The binder covers a patch of a phage-related protein from the Terrabacteria group where a strand runs beside helices, presenting backbone and hydrophobic side chains bordered by charged residues.

Target sequence: MRWTVLLSDEVRTWYVGLSPSGKAATDRIIERLATYGYMLRMPHSKPLGDGLHELRFVAEDVSRRITYVLDREHQAVTLTTFRKQRLNERAEILRARRAQSAHEKARAADKHEAMKKGRKKP

Starting minibinder, 74 residues: GLPLYHLLRVPLERVARRFGPGRPGLKVPVPPSDDPERLTRGAARAVERAFRRNPRASLAELRAAAEREARRLQ

Folding the sequences together gives this model.
């Protein structure tokens, strides 16, 4: 079954600034994620623990990472993106975990507000 | 909530002669919608209008027109 891939504002902003070939490379990895969901594995995706994952690919001649989470509604939500460098991975993973927490908190808050205003749509 | 965006595929068929057959459609980040096909149709019409007004419009300009229209329709 096909997954919906949603971009965070950080990933959207980065994507819009890519060259045409950079966009094409990113489109390809996003399409793989949409097709395979939780079945996507190395070399294209690596689990980072606690439900956090990273896409791995080359865009504009650099090694690129996009972090993401999967949810129960066949949605993949991207969080952060960074250029992979030898010494930056730990800091970038911590940043991605903070983005993961912020996403989960915002989703819980939206669900709580929807309940308080009644159920108008499914 | 934190903003999220879907990559909406906007077809270029009505302007395909300039861009060639087989070129993928524009990918335009838009907020999720209950009716993405309505957004796609509207964005495609906006691309066609922008192309008619300026047949030399860049792909970036056509993307901007599509994005504006998709946002307006939400």
């Amino acid at each position: 079954m096909r997954w919906t891939v949603l971009l965070s504002d950080e990933v959207r902003t980065w994507y819009v600034g890519l060259s045409p070939s950079g966009k094409a490379a990113t489109d390809r990895i996003i399409e793989r994620l949409a097709t395979y969901g939780y079945m996507l594995r190395m070399p294209h995706s690596k689990p980072l623990g606690d439900g956090l994952h990273e896409l791995r690919f080359v865009a504009e001649d650099v090694s690129r990472r996009i972090t993401y989470v999967l949810d129960r509604e066949h949605q993949a939500v991207t969080l952060t993106t960074f250029r992979k460098q030898r010494l930056n991975e730990r800091a970038e993973i911590l940043r991605a975990r903070r983005a993961q927490s912020a996403h989960e908190k915002a989703r819980a808050a939206d669900k709580h507000e929807a309940m308080k205003k009644g159920r108008k749509k499914p | 909530g934190l903003p999220l965006y879907h990559l909406l595929r906007v077809p270029l068929e009505r302007v395909a002669r300039r861009f060639g057959p087989g070129r993928p459609g524009l990918k335009v980040p838009v907020p999720p919608s209950d009716d993405p096909e309505r957004l796609t149709r509207g964005a495609a019409r906006a691309v066609e209008r922008a192309f008619r007004r300026n047949p030399r419009a860049s792909l970036a300009e056509l993307r901007a027109a599509a994005e504006r229209e998709a946002r307006r329709l939400q």

The structures and the effects on binding are all computed, so they are plausible guesses and not measurements. Each step alters the current lead, the best design so far. Changed residues belong to the binder, and the partners they touch belong to the target.

Problem: Gly1 hydrogen-bonds through its backbone to target Asp110, and Lys27, in the binder's second strand, rests on Asp27. Assume G1Q+K27F is introduced. Is binding predicted to drop?

Solution: No, it is predicted to rise, and this becomes the current lead. Gln1 only grazes Asp110. Phe27 lies against Asp27, Ile30 and Glu31, with a backbone hydrogen bond to Tyr15, while binder Leu7 gains backbone pairing with target Val5. Burying the ring probably helps, though neither change is tested alone.

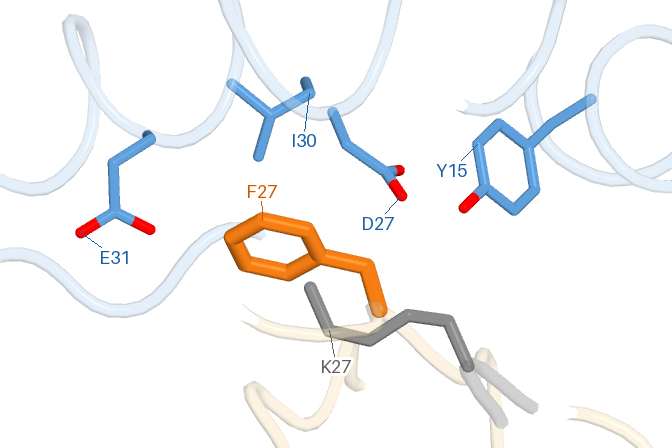
K27F, with the old side chain gray, the new one orange, and target Tyr15, Asp27, Ile30 and Glu31 blue. These views use one predicted model apiece and draw its polar contacts as dashes; the discussion ignores those that don't recur across predictions.

Problem: Loop residue Leu2 touches target Ala102, and second-strand Pro29 sits against Arg12 and Tyr15. What does L2F+P29T do to predicted affinity?

Solution: It lowers it sharply. Phe2 moves to Ser8, Leu79 and His103, while Thr29 keeps proline's partners. Lost proline rigidity or the relocated loop may be responsible.

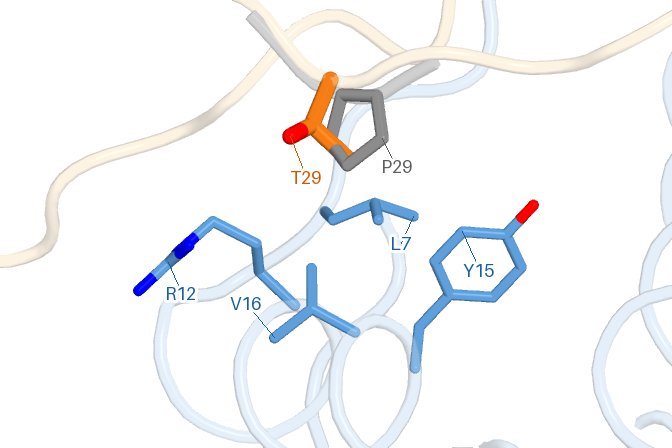
P29T beside target Leu7, Arg12, Tyr15 and Val16.

Problem: First-strand Arg9 forms a salt bridge with target Glu31 near the like-charged Arg2, and loop residue Pro24 touches Asp27, Arg28 and Glu31. Is binding predicted to improve with R9Q+P24H?

Solution: No, it is predicted to be far worse. The binder sits differently, with Gln9 hydrogen-bonding to Arg12 and His24 against Ser8 and Asp9. The original pair may help hold it against the helix bearing Glu31.

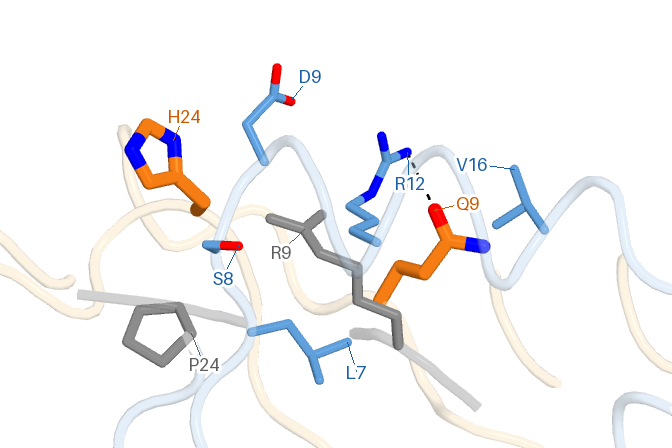
R9Q+P24H near target Ser8, Asp9 and Arg12, with the old binder laid onto the new pose.

Problem: Loop residue Leu4 contacts target Leu6 and Val77, and Phe27 covers Asp27, Ile30 and Glu31. Compare L4F+F27Y with the current lead: which is predicted to bind more tightly?

Solution: The current lead, by far. Phe4 adds Leu7, Ser8 and His103 as partners. Tyr27 hydrogen-bonds to Arg2 and Glu31 but loses the backbone bond to Tyr15. Its hydroxyl may compete for Glu31, against which binder Arg9 no longer packs.

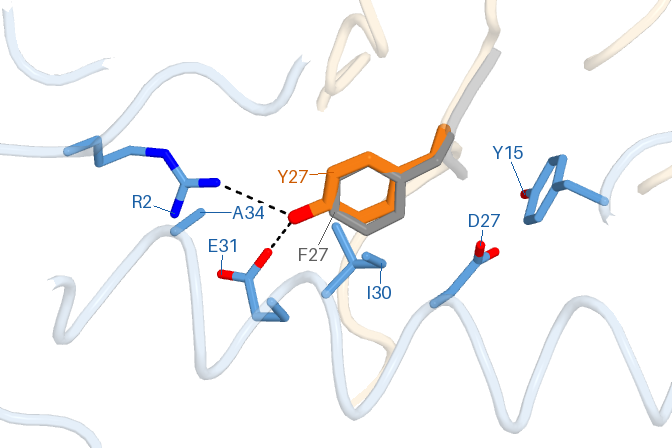
F27Y among target Arg2, Tyr15, Asp27, Ile30 and Glu31.

Problem: In the first strand, His6 touches target Leu6 and Arg9 pairs with Glu31. Assume H6F+R9Q is introduced. Is binding predicted to drop?

Solution: No, it is predicted to stay about level, and the current lead stays. In a different pose, Phe6 has no lasting contact and Gln9 meets Arg12. The contacts do not explain why this is tolerated.

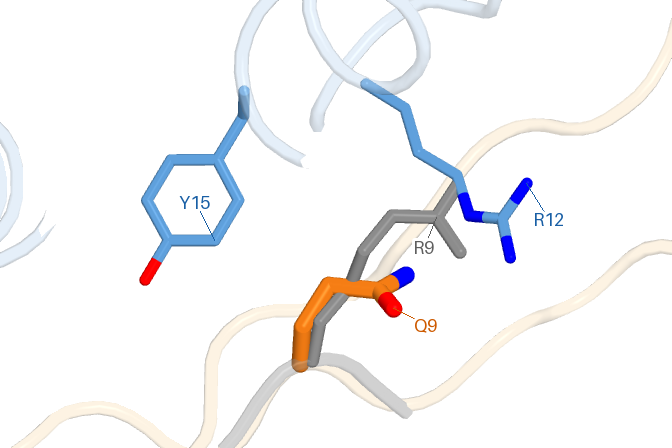
R9Q near target Arg12 and Tyr15, with the old binder laid onto the new pose.

Problem: Leu2 rests on target Ala102, and Arg9 bridges to Glu31. What does L2V+R9L do to predicted affinity?

Solution: It falls steeply, and the binder cannot be placed reliably. Leucine cannot form the salt bridge, but neither can the glutamine tolerated in H6F+R9Q, so that loss seems an incomplete explanation.

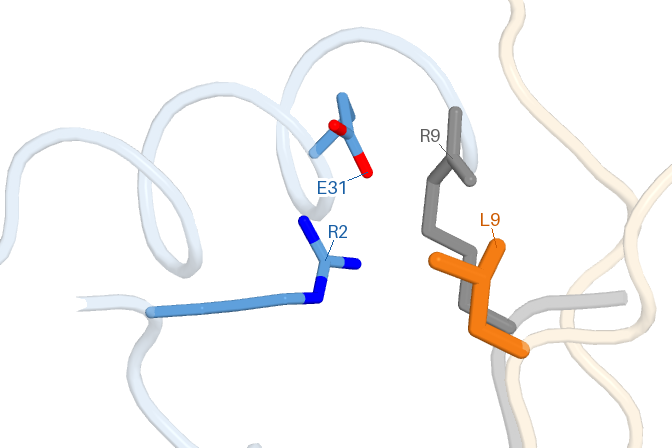
R9L with target Arg2 and Glu31.

Problem: First-strand Leu7 nestles among target Val5, Leu7 and Ile30, and Pro24 meets Asp27, Arg28 and Glu31. Is binding expected to be better with L7W+P24W?

Solution: No, much worse. Trp7 also reaches Val11, Tyr15 and Thr26, but the pose shifts, Trp24 finds no stable partner, and binder Leu4 leaves target Leu6. One or both tryptophans may be too bulky.

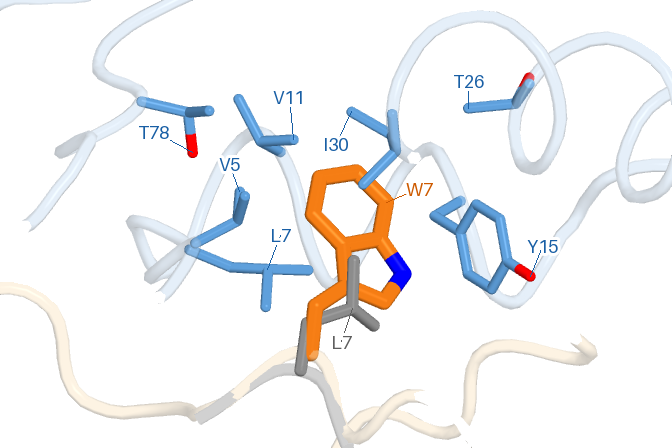
L7W among target Val5, Leu7, Val11, Tyr15, Thr26 and Ile30.

Problem: Arg9 and Phe27 both touch target Glu31. Which is predicted to bind more tightly, R9K+F27W or the current lead?

Solution: The current lead, by a wide margin. Lys9 makes no persistent contact, and Trp27 keeps Asp27 and Ile30 but loses Glu31 and the bond to Tyr15. Preserving charge and aromatic character is apparently not enough when shapes differ.

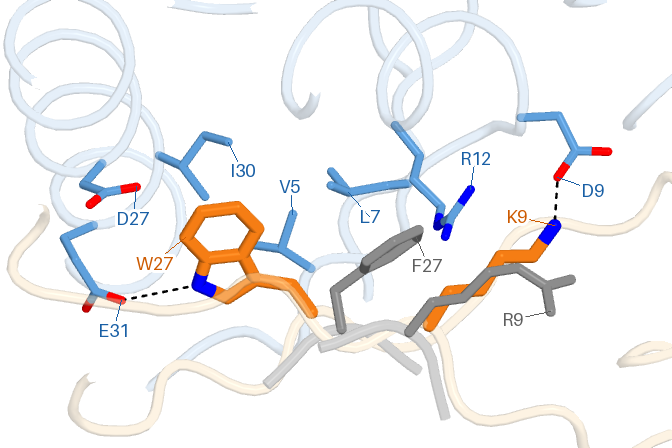
R9K+F27W with target Asp27, Ile30 and Glu31, the old binder laid onto the new pose.

Problem: First-strand Tyr5 pairs with the backbone of target Leu7 and leans on Arg12, while Arg9 engages Glu31. Suppose Y5M+R9Y is introduced. Is binding predicted to drop?

Solution: Yes, greatly, and no dependable pose emerges. Losing both the ring against Arg12 and the salt bridge may loosen the strand.

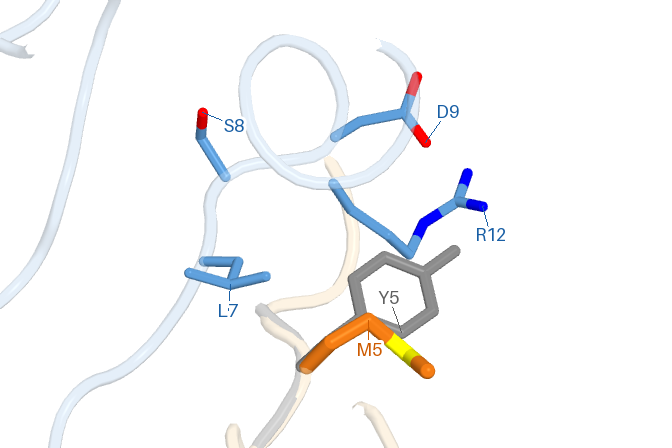
Y5M beside target Leu7, Ser8, Asp9 and Arg12.

Problem: Second-strand Gly25 grazes target Asp27 and Glu31. Arg63, in the binder's second helix, touches Lys23, hydrogen-bonds to Tyr15 and forms a salt bridge with Asp27. What does G25N+R63W do to predicted affinity?

Solution: It lowers it. Asn25 adds no new contact, Trp63 keeps only Lys23, and binder Arg9 and Pro24 stop packing against Glu31. Losing arginine's polar bonds is a likely cost.

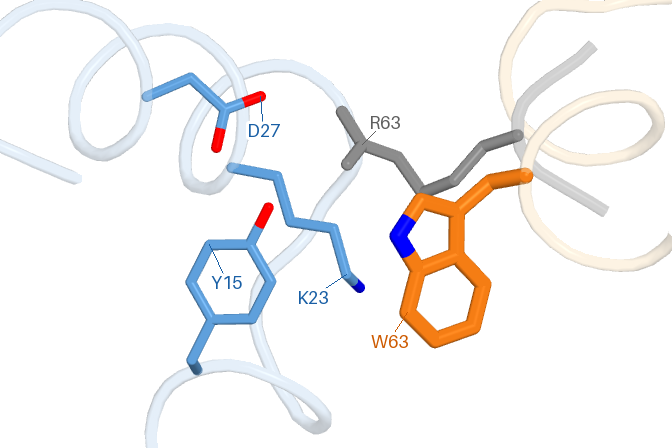
R63W with target Tyr15, Lys23 and Asp27.

Problem: Gln1 brushes target Asp110, and binder Leu7 sits among Val5, Leu7 and Ile30. Does Q1Y+L7R improve modelled binding?

Solution: No, it is far worse. The binder adopts another pose, with Tyr1 on Asp27 and Arg7 lacking a steady partner. The hydrophobic patch probably cannot accommodate a charge.

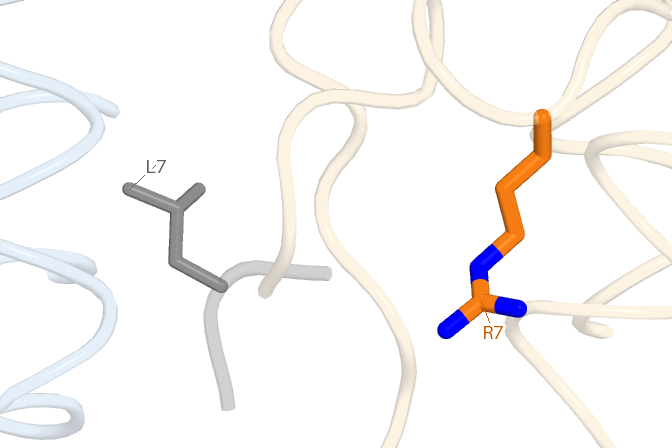
L7R, with the old binder laid onto the new pose and no target residue close enough to draw.

Problem: Tyr5 and Pro29 both touch target Arg12, and Pro29 also meets Tyr15. Compare Y5F+P29R with the current lead: which is expected to bind more tightly?

Solution: The current lead, by a long way. The variant's placement is uncertain. Arg29 might repel target Arg12, although the missing tyrosine hydroxyl could also matter.

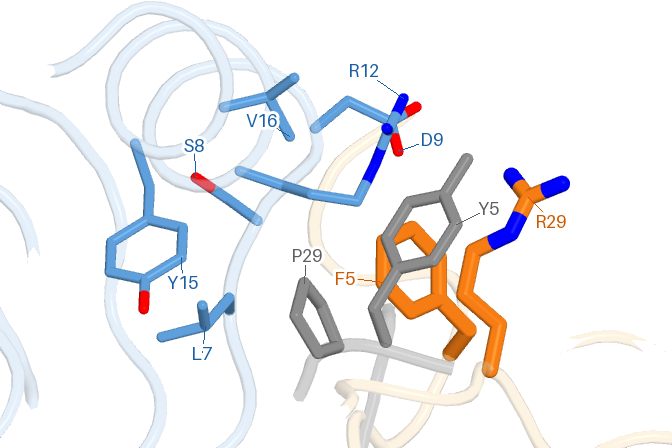
Y5F+P29R near target Leu7, Asp9, Arg12 and Tyr15.

Problem: In the second strand, Leu26 skims target Asp27 and Pro29 lies on Arg12 and Tyr15. Assume L26R+P29W is introduced. Is binding predicted to drop?

Solution: Yes, severely, with no trustworthy pose. Every variant replacing Pro29 fares badly, suggesting that its compact ring suits the site, though each carries another change.

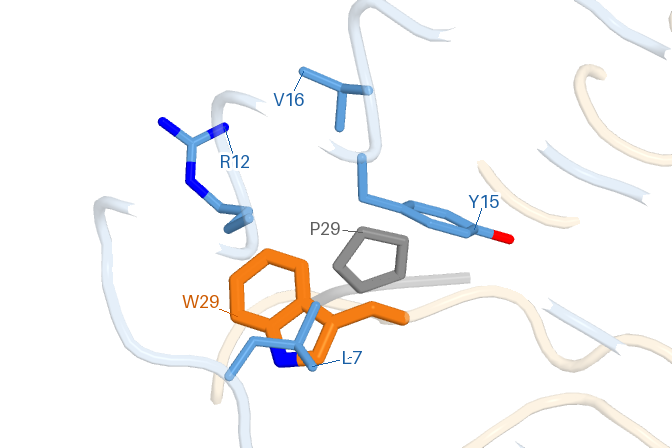
P29W near target Arg12 and Tyr15, with the variant laid onto the earlier design's pose.

Problem: Leu2 contacts target Ala102, while Arg63 engages Tyr15, Lys23 and Asp27. What does L2R+R63E do to computed affinity?

Solution: It lowers it. Arg2 only skims Ser8 and Glu10, and Glu63 scarcely reaches Lys23. Binder Pro3 and Arg23 gain contacts, but binder Leu7 stops packing against target Val5. Reversing the charge near Asp27 plausibly turns attraction into repulsion.

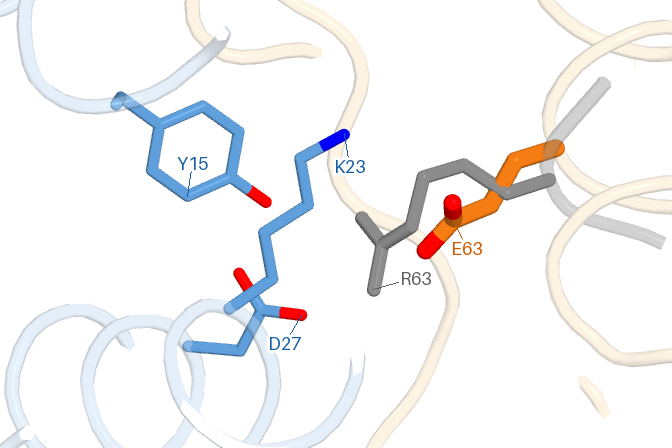
R63E with target Tyr15, Lys23 and Asp27.

Problem: Binder Leu7 touches target Val5, Leu7 and Ile30, while loop residue Ala16 has no regular partner. Is binding predicted to be better with L7F+A16G?

Solution: Yes, better, and this becomes the current lead. Phe7 keeps leucine's contacts and backbone pairing and adds Tyr15, while binder Arg9 now packs against target Arg2. Phenylalanine probably fills the patch more fully, though Gly16, still without a partner, could act indirectly.

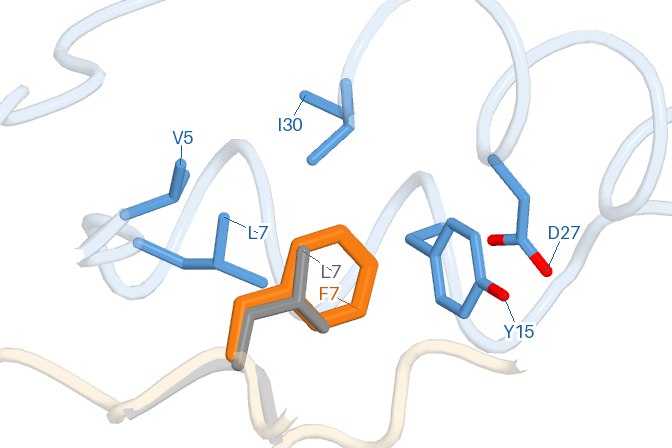
L7F among target Val5, Leu7, Tyr15, Asp27 and Ile30.

Problem: Loop residue Arg23 has no lasting contact, and Gly25 lightly touches target Asp27 and Glu31. Which is predicted to bind more tightly, R23D+G25A or the current lead?

Solution: The variant, which takes over as the current lead. Asp23 forms a salt bridge with Arg28, while Ala25 stays peripheral. Binder Phe27 gains a backbone hydrogen bond to Asp27, and Arg9 loses packing against Glu31 but keeps its salt bridge. The new charge pair probably helps, and alanine may stiffen the backbone.

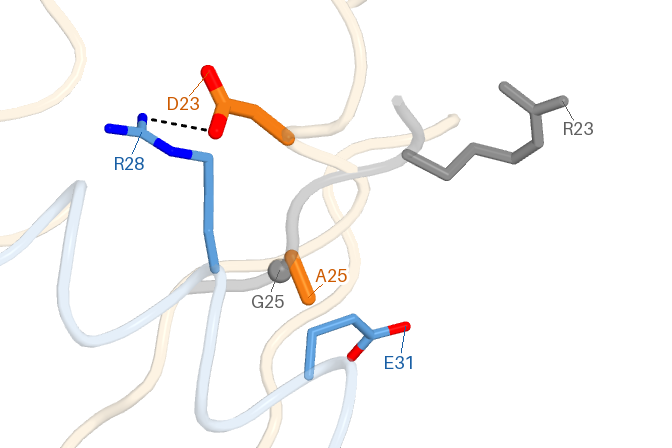
R23D+G25A beside target Arg28 and Glu31.

The best design overall carries G1Q+L7F+A16G+R23D+G25A+K27F and is predicted to bind far better than the start, with a confidently modelled interface.

Its sequence: QLPLYHFLRVPLERVGRRFGPGDPALFVPVPPSDDPERLTRGAARAVERAFRRNPRASLAELRAAAEREARRLQ

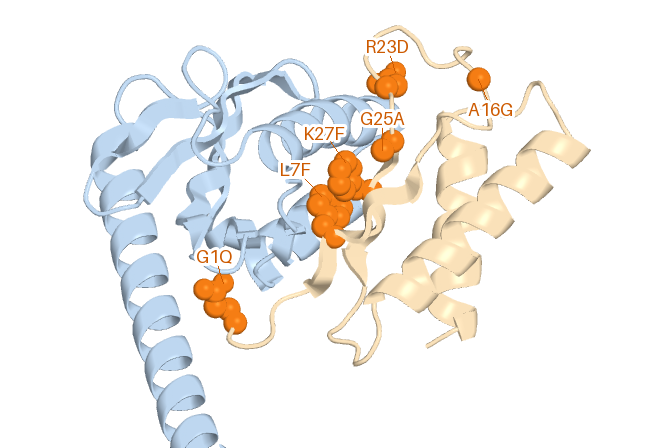
The whole final complex, with the target pale blue, the binder pale orange and side chains that differ from the start as orange spheres.

The predictions favor a binder strand whose positions 5 and 7 pair with the backbone of target Leu7 and Val5. They favor phenylalanines at binder positions 7 and 27 around target Ile30, supported by Leu4 against target Leu6 and Val77, and by Tyr5 and a compact Pro29 against target Arg12. At the rim they favor complementary charges, with binder Asp23 facing Arg28, Arg63 facing Asp27, and Arg9 facing Glu31 alongside binder Pro24, although one variant holds level without Arg9.

Because the changes come in pairs, the warnings are tentative. The predictions disfavor a charge at binder position 7, tryptophan at 7 or 27, tyrosine at 27, and replacing Tyr5, Pro24, Pro29 or Arg63. Extra contacts from a bigger side chain seem to help only when the surrounding fit survives.